The target is an AlpA family transcriptional regulator from Rhodobacterales: MVEKTEKYRTFAEVASRYHTSRSTIYRWLSDPVARFPRPFRIGHRCLWRSADLDAFDEGFHQQSEGSSK

The starting binder is an antibody Fv: VH: EVQLVESGGGLVKPGGSLKLSCAASGFTFSEGAMSWVRQTPEKRLEWVAMIRSDGSKKYYPDSVKGRFTISRDNAKNTLYLQMSSLRSEDTAMYYCARQILIGRGPYWGQGTLVTVSA VL: DIQMTQSPASQSASLGESVTITCLASQTVSNYLAWYQQKPGKSPQLLIYAASSLLDGVPSRFSGSGSGTKFSFKISSLQAEDFVSYYCQQNFRIPATFGGGTKLEIK

In silico complex, binder last:
Amino acid sequence: MVEKTEKYRTFAEVASRYHTSRSTIYRWLSDPVARFPRPFRIGHRCLWRSADLDAFDEGFHQQSEGSSK
Amino acid sequence: EVQLVESGGGLVKPGGSLKLSCAASGFTFSEGAMSWVRQTPEKRLEWVAMIRSDGSKKYYPDSVKGRFTISRDNAKNTLYLQMSSLRSEDTAMYYCARQILIGRGPYWGQGTLVTVSA
Amino acid sequence: DIQMTQSPASQSASLGESVTITCLASQTVSNYLAWYQQKPGKSPQLLIYAASSLLDGVPSRFSGSGSGTKFSFKISSLQAEDFVSYYCQQNFRIPATFGGGTKLEIK
């Protein structure tokens, strides 16, 4: 399969995806219990890989992530 | 408003087949995992299938693997569950769910009843 | 599969009392443990995620604690609407599994 260009989601798209506000997403990012995916930061802009959001939505944790102990 | 509406339930004989549908609205259907969860007459909750946002991965417990197939049509905002080789223990209310683990949590439909009886 | 053992299966209590429900996992689920409420005739509704984090809009009388294999869910100052069913669910490993449920009945 030919590798596709990775899709990224803006802060606004992530807020819409989870039906929430920017302030709530900042709270999730600062809360290690939430384990919300880390964005890439380009200046003041935050971009999330769609694949990371998809994995988070699926809700299971693989042995390879190092936090499964 | 997020809405999930299941349909296609009914009475079926053991060994039979049934296809459930879930019509989704109020969110970007193509950007999230979807699942089916069933509740037995004894009120036990059992997860029975999950599908990735683009359909590229599907997950099943051993109890239904090989008999149930989850699928989605992102152009029609519809989730499906094809059930075959049905058994009496498959009798349950089947819920469609938007898989969100944080914030407002998952959105569940109202359910559609499947009864497997001779 | 990770088995979730929820106790008690039923509990009687009076308005204003507190109750505690427990879930035991057959192996660690870290903090990937959710608590649901189910009212009669309705689908389950999430109350608590990540063992202890309340969803927005959930009353503060609900709380959760624990990590690893042992988890507790507590309702303080029971209100009439709280006498319904409750379930835990682990989502650490597929298949995501639920506890057997607890029906809370008014005494």
């Amino acid at each position: 399969m030919v590798e596709k260009t990775e899709k990224y989601r803006t802060f606004a798209e992530v807020a819409s995806r989870y039906h929430t506000s920017r302030s709530t997403i900042y709270r999730w990012l600062s809360d290690p219990v939430a384990r919300f995916p880390r964005p890439f930061r380009i200046g003041h802009r935050c971009l999330w890989r769609s694949a990371d959001l998809d994995a988070f939505d699926e809700g299971f944790h693989q042995q390879s992530e190092g936090s499964s102990k | 408003e997020v809405q999930l509406v299941e349909s296609g339930g009914g009475l079926v004989k053991p060994g039979g087949s049934l296809k459930l549908s879930c019509a989704a609205s109020g969110f970007t259907f193509s950007e999230g995992a979807m699942s089916w969860v069933r509740q037995t007459p004894e009120k036990r909750l059992e997860w029975v299938a999950m599908i990735r946002s683009d359909g590229s991965k599907k997950y099943y417990p051993d109890s239904v693997k090989g008999r149930f197939t989850i699928s989605r049509d992102n152009a029609k905002n519809t989730l499906y569950l094809q059930m075959s080789s049905l058994r009496s223990e498959d009798t349950a209310m089947y819920y469609c769910a938007r898989q969100i683990l944080i914030g407002r949590g998952p959105y569940w439909g109202q359910g559609t009843l499947v009864t497997v009886s001779a | 599969d990770i088995q979730m053992t929820q106790s008690p299966a039923s509990q009687s209590a009076s308005l204003g009392e507190s109750v505690t429900i427990t879930c035991l996992a057959s192996q660690t689920v870290s903090n990937y443990l959710a608590w649901y409420q189910q009212k009669p005739g309705k689908s389950p509704q999430l109350l608590i995620y990540a063992a202890s984090s309340l969803l927005d809009g959930v009353p503060s009388r609900f709380s959760g604690s624990g990590s690893g294999t042992k988890f507790s869910f507590k309702i303080s100052s029971l209100q009439a609407e709280d006498f319904v069913s409750y379930y835990c669910q682990q989502n650490f490993r597929i298949p995501a599994t639920f506890g057997g449920g607890t029906k809370l009945e008014i005494k």

Numbering is sequential along each chain. Binder residues are labelled heavy or light, and all others belong to the target. Every structure and effect described here is predicted; none comes from measurement.

The site combines an acidic stretch (Asp54, Asp57, Glu58), a hydrophobic patch (Trp28, Ala34, Phe56), a loop from Gly59 to His61, and scattered arginines. At the start, heavy Arg52, heavy Ser53 and heavy Tyr59 face the acids, heavy Ile102 rests on the patch, and the light chain meets the loop.

With light Phe92Tyr, in CDR-L3, the binder is predicted to end up binding about as well as before. Either ring lies against His61, and the hydrogen bond between their backbones persists. The hydroxyl appears to add nothing, so the starting sequence remains the working design.

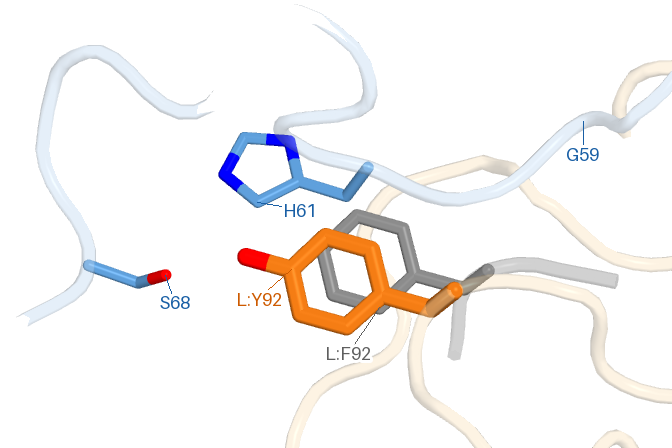
Light Phe92Tyr near Gly59, His61 and Ser68, with the old side chain gray, the new one orange and target residues blue. Throughout, dashed lines are the polar contacts of just the one model drawn; a bond that most other predictions lack is treated as absent in the text.

Following heavy Gly103Tyr, light Asp56Gln and light Phe92Leu, the target is expected to be bound less well than by the working design. The glutamine gives up a salt bridge to Arg27, the leucine loses hold of His61, and the tyrosine finds no lasting partner. Either loss could be responsible.

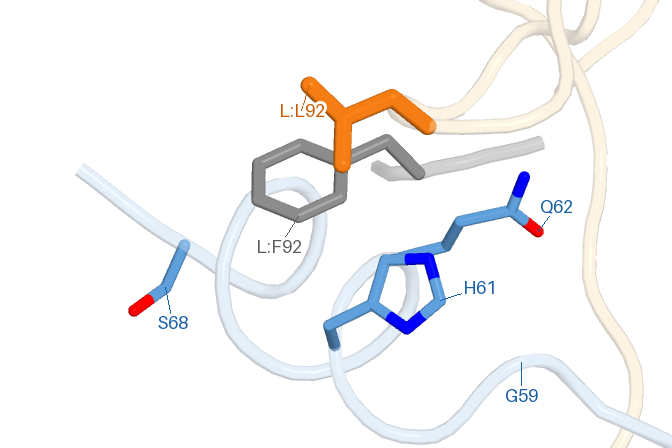
Light Phe92Leu near Gly59, His61 and Gln62.

The next variant carries heavy Leu101Phe and light Thr28Gln, with no net effect on computed binding. The phenylalanine settles against Gly59, which the leucine only grazed, while light position 28 stays out of contact. Neither edit is kept.

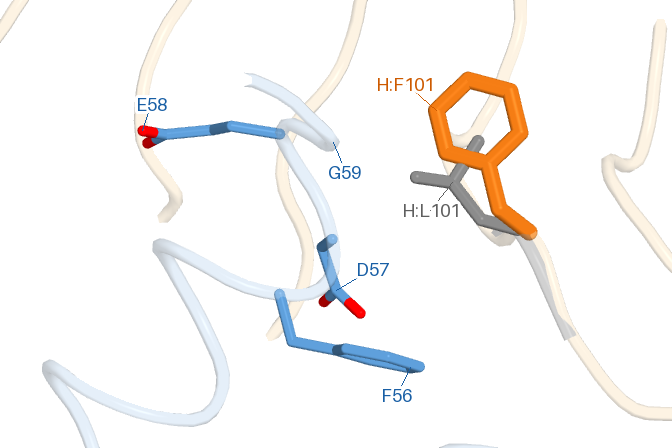
Heavy Leu101Phe beside Phe56, Asp57, Glu58 and Gly59.

After heavy Gln99Arg, in CDR-H3, the binder is predicted to bind tighter. Where glutamine hardly reached Asp57 and Glu58, arginine lies against both and hydrogen-bonds to their backbones. Its length and positive charge plausibly suit this acidic stretch, outweighing hydrogen bonds lost elsewhere to Arg17 and Arg35. The edit enters the working design.

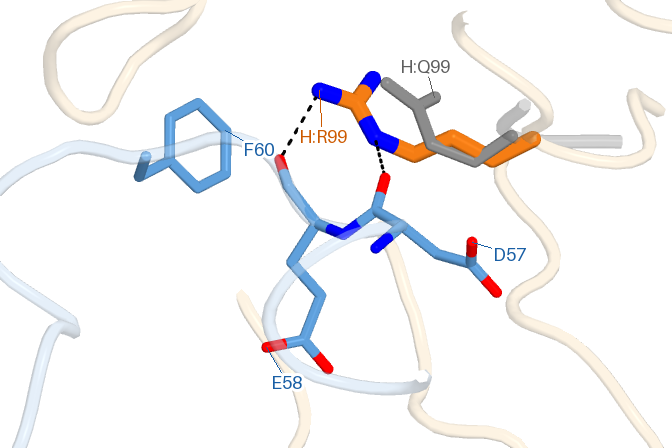
Heavy Gln99Arg with Asp57, Glu58 and Phe60.

Modelling suggests that heavy Glu31Leu with heavy Tyr59Arg greatly hinders recognition of the target. Leucine contacts Arg9, Glu13 and Arg17 but cannot preserve the salt bridge to Arg9. The new arginine only brushes Glu58, where tyrosine supplied packing and a hydrogen bond. Removing both polar links probably accounts for the decline.

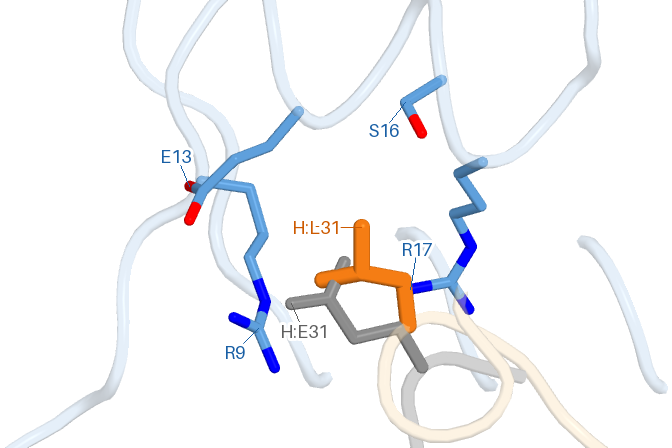
Heavy Glu31Leu among Arg9, Glu13 and Arg17.

Together, heavy Tyr59Arg, light Tyr49Val and light Phe92His reduce predicted affinity. This time the arginine forms a salt bridge with Glu58, and the histidine adds a backbone hydrogen bond to Gln62. Light position 49, in the framework, has no stable contact either way. Light Tyr32 slips off Gly59, but the contacts do not clearly explain the result.

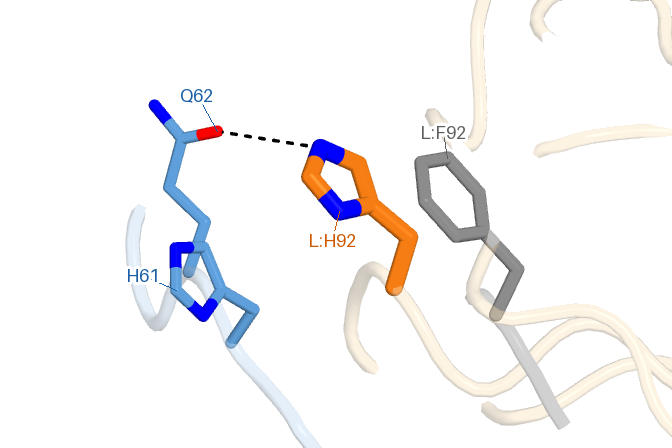
Light Phe92His beside His61 and Gln62.

With heavy Ile102Leu and light Asn91Gly, the modelled binder ends up binding far worse. Leucine keeps Trp28 and Phe56 but loses Tyr18, and glycine gives up a faint contact with the Gly59 loop. Heavy Arg99 also loses its hydrogen bonds to the target backbone, suggesting that altered branching or added flexibility disturbs neighbouring residues.

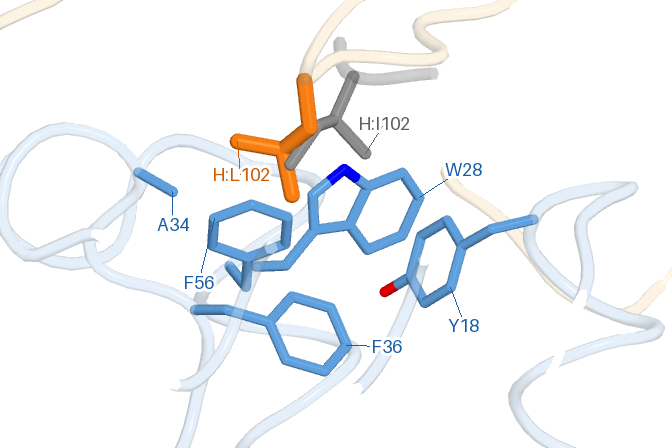
Heavy Ile102Leu among Tyr18, Trp28 and Phe56.

Following heavy Arg98Lys, light Ser53Arg and light Asn91His, the target is expected to be bound better than by the working design. All three positions previously made little or no contact. Now the lysine hydrogen-bonds to His19 and the Arg17 backbone, while the arginine pairs with Asp31 and leans on Val33. The histidine hydrogen-bonds to the Gly59 backbone and lies against Gly59 and Phe60. Any of these may contribute, and all three edits are carried forward.

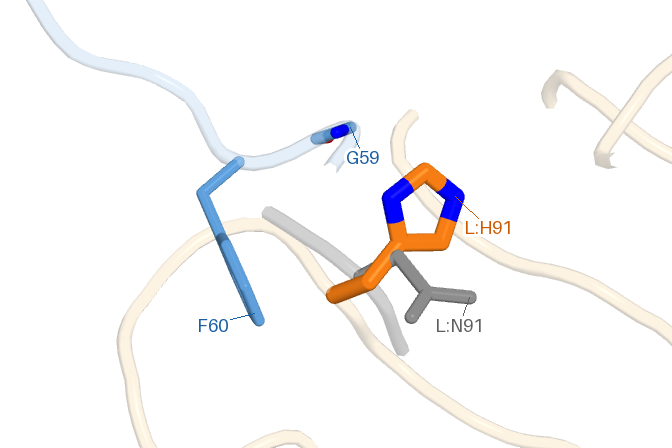
Light Asn91His beside Gly59 and Phe60.

The binder is next changed by heavy Arg52Gln, and computed binding is impaired. Glutamine still touches Asp54 and Glu58, but a neutral hydrogen bond replaces the salt bridge to Glu58. Charge therefore seems to matter at this CDR-H2 position.

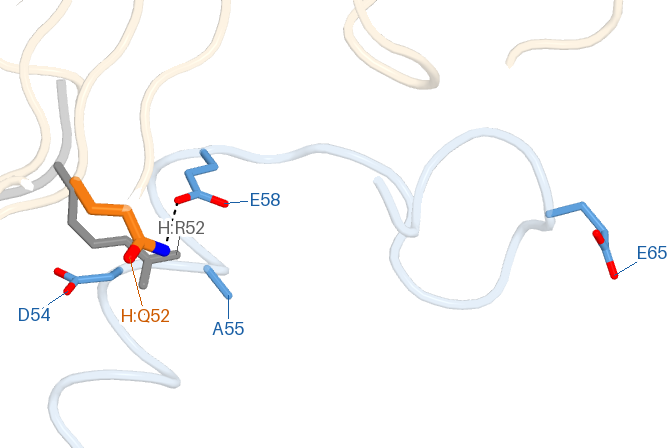
Heavy Arg52Gln near Asp54, Ala55 and Glu58.

After heavy Arg104Lys, the binder is predicted to bind as before. Lysine reaches the His19 backbone, whereas arginine had no regular partner. A new hydrogen bond may merely repay the cost of displacing water, and the edit is left out.

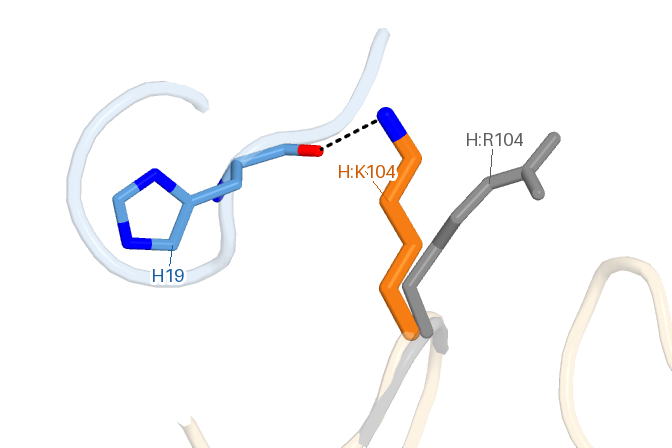
Heavy Arg104Lys beside His19.

Modelling suggests that heavy Phe29Ile leaves recognition essentially unaffected. Neither side chain engages the target. Nearby, heavy Glu31 trades its Arg9 salt bridge for contacts with Arg17 and escapes the like charge of Glu13, changes that may cancel. The phenylalanine stays.

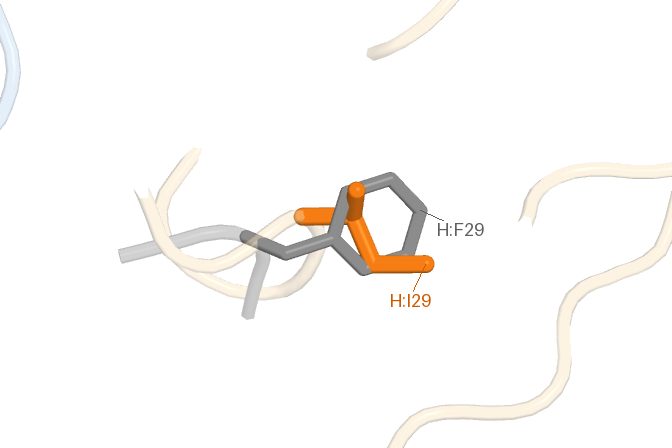
Heavy Phe29Ile, with no target residue close enough to draw.

The heavy Tyr59His edit is about neutral for predicted affinity. Histidine both lies against Glu58 and hydrogen-bonds to it, as tyrosine does, so another polar ring apparently serves. The working design retains tyrosine.

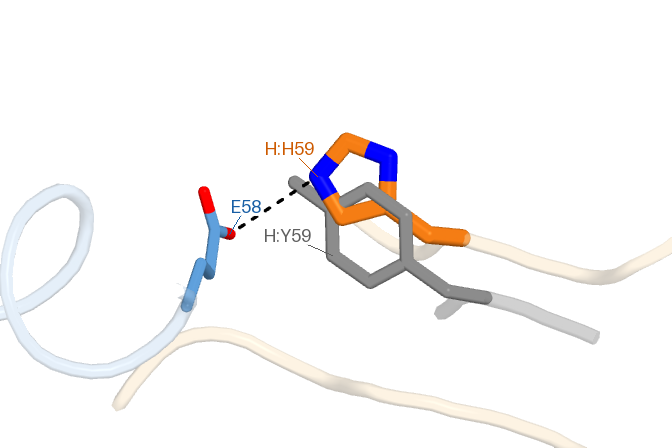
Heavy Tyr59His beside Glu58.

With light His91Tyr, the modelled binder ends up binding worse. Tyrosine still touches Gly59 and gains a backbone hydrogen bond with Phe60, but loses the bond to Gly59 and the packing against Phe60. Light Tyr32 also loses its hydrogen bond to His61. The smaller histidine seems to fit this loop better.

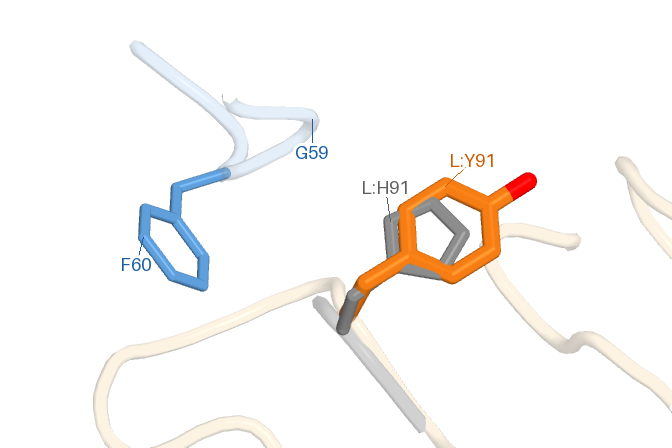
Light His91Tyr beside Gly59 and Phe60.

Following light Leu55Ala and light Arg93Gln, the target is expected to be bound better than by the working design. Light position 55 makes no lasting contact, and light position 93 only skims Phe60, before and after. Elsewhere, light Ala50 gains Val33 as light Tyr49 loses Ala34. These small changes leave the improvement unexplained, but both edits are kept.

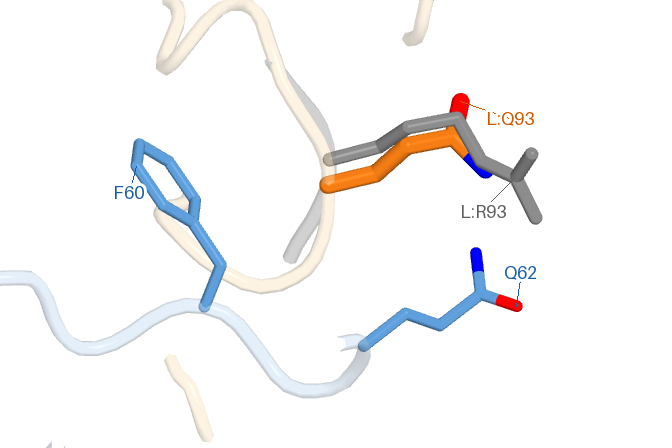
Light Arg93Gln near Phe60 and Gln62.

The binder then receives heavy Ile102Gly and light Asn31Tyr, and computed binding is severely impaired. Glycine removes the side chain that rested on Trp28 and Phe56, while tyrosine exchanges a hydrogen bond to Arg35 for contact with Val33. The binder shifts on the target. Uncovering the hydrophobic patch is a plausible cause, although the edits are not tested separately.

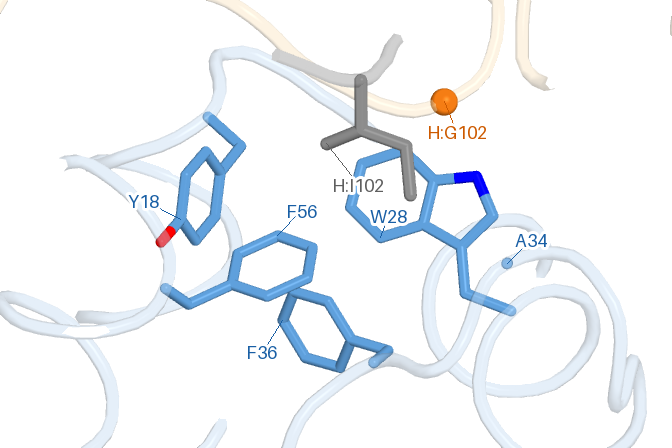
Heavy Ile102Gly among Tyr18, Trp28 and Phe56.

After heavy Arg52Lys, heavy Leu101Tyr and heavy Gly103Leu, the binder is predicted to bind much more loosely. Lysine keeps the Glu58 salt bridge but leaves Asp54, tyrosine finds no stable contact, and leucine presses against Trp28. The binder changes position, perhaps because CDR-H3 cannot accommodate the added bulk.

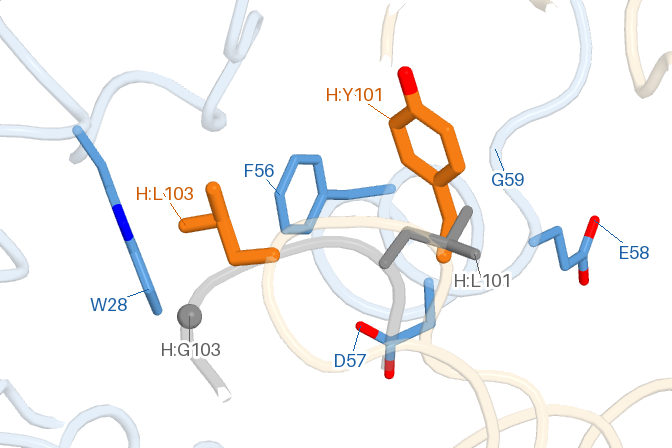
Heavy Leu101Tyr and heavy Gly103Leu near Trp28 and the stretch from Phe56 to Gly59.

Modelling suggests that heavy Ser53Ile strongly hinders recognition. Serine hydrogen-bonds to Asp54, which the bulkier, nonpolar isoleucine side chain cannot do. The binder moves, and heavy Glu31 loses its salt bridge to Arg9. A small polar residue here seems to help seat the heavy chain.

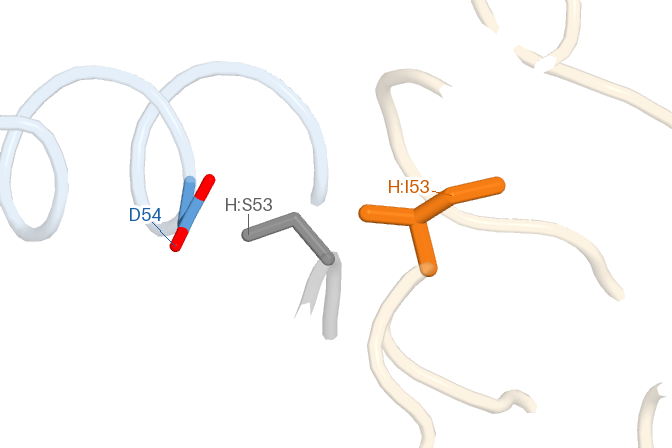
Heavy Ser53Ile beside target Asp54.

In combination, heavy Glu31Tyr, heavy Lys58Ser and heavy Tyr59Ser sharply reduce predicted affinity. The new tyrosine rests on Arg17 without replacing the Arg9 salt bridge, and heavy Ser59 no longer reaches Glu58. Heavy position 58 is out of contact either way. Once again, losing links to both Arg9 and Glu58 accompanies a large decline.

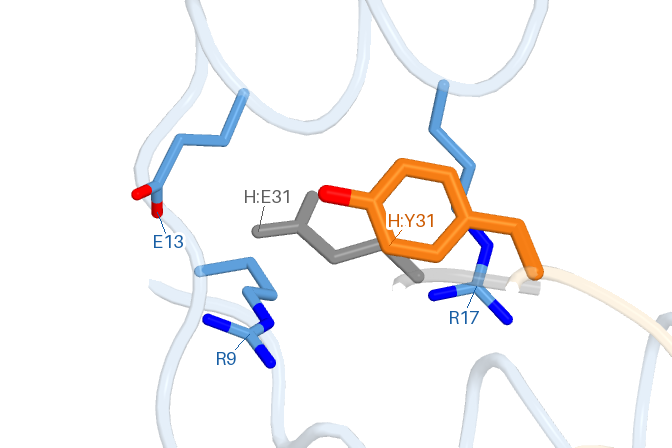
Heavy Glu31Tyr among Arg9, Glu13 and Arg17.

The best design carries heavy Arg98Lys, heavy Gln99Arg, light Ser53Arg, light Leu55Ala, light Asn91His and light Arg93Gln, and is predicted to bind far better than the start, with a confidently modelled interface. Its sequence is: VH: EVQLVESGGGLVKPGGSLKLSCAASGFTFSEGAMSWVRQTPEKRLEWVAMIRSDGSKKYYPDSVKGRFTISRDNAKNTLYLQMSSLRSEDTAMYYCAKRILIGRGPYWGQGTLVTVSA VL: DIQMTQSPASQSASLGESVTITCLASQTVSNYLAWYQQKPGKSPQLLIYAASRLADGVPSRFSGSGSGTKFSFKISSLQAEDFVSYYCQQHFQIPATFGGGTKLEIK

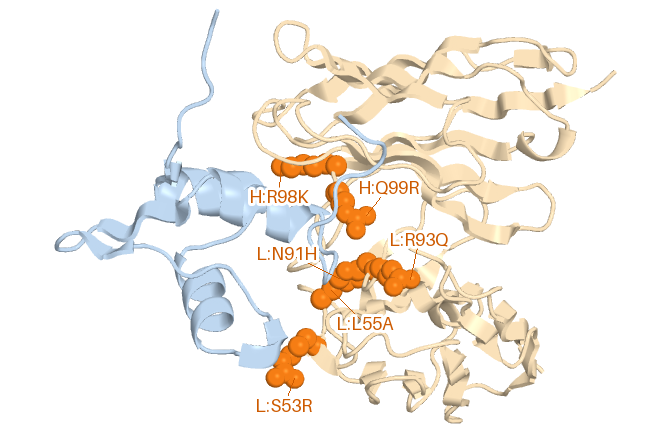
The final complex, with the target pale blue, the binder pale orange and side chains that differ from the start as orange spheres.

The predictions favor a binder that meets the acidic stretch with positive charge and hydrogen-bond donors: arginines at heavy 52 and heavy 99, a small serine at heavy 53, and a polar ring at heavy 59. They favor histidine over tyrosine at light 91, against Gly59 and Phe60. Combined edits give less direct support to heavy Ile102 on Trp28 and Phe56, heavy Lys98 by Arg17 and His19, and complementary charges at the margins: heavy Glu31 with Arg9, light Arg53 with Asp31, and light Asp56 with Arg27.

The changes to avoid, by the same predictions, are neutralizing heavy 52, putting hydrophobic bulk at heavy 53, and giving up the contacts of heavy 31 and heavy 59 together. Reshaping heavy 102 or enlarging heavy Gly103 also looks risky, although each is tried only alongside other edits.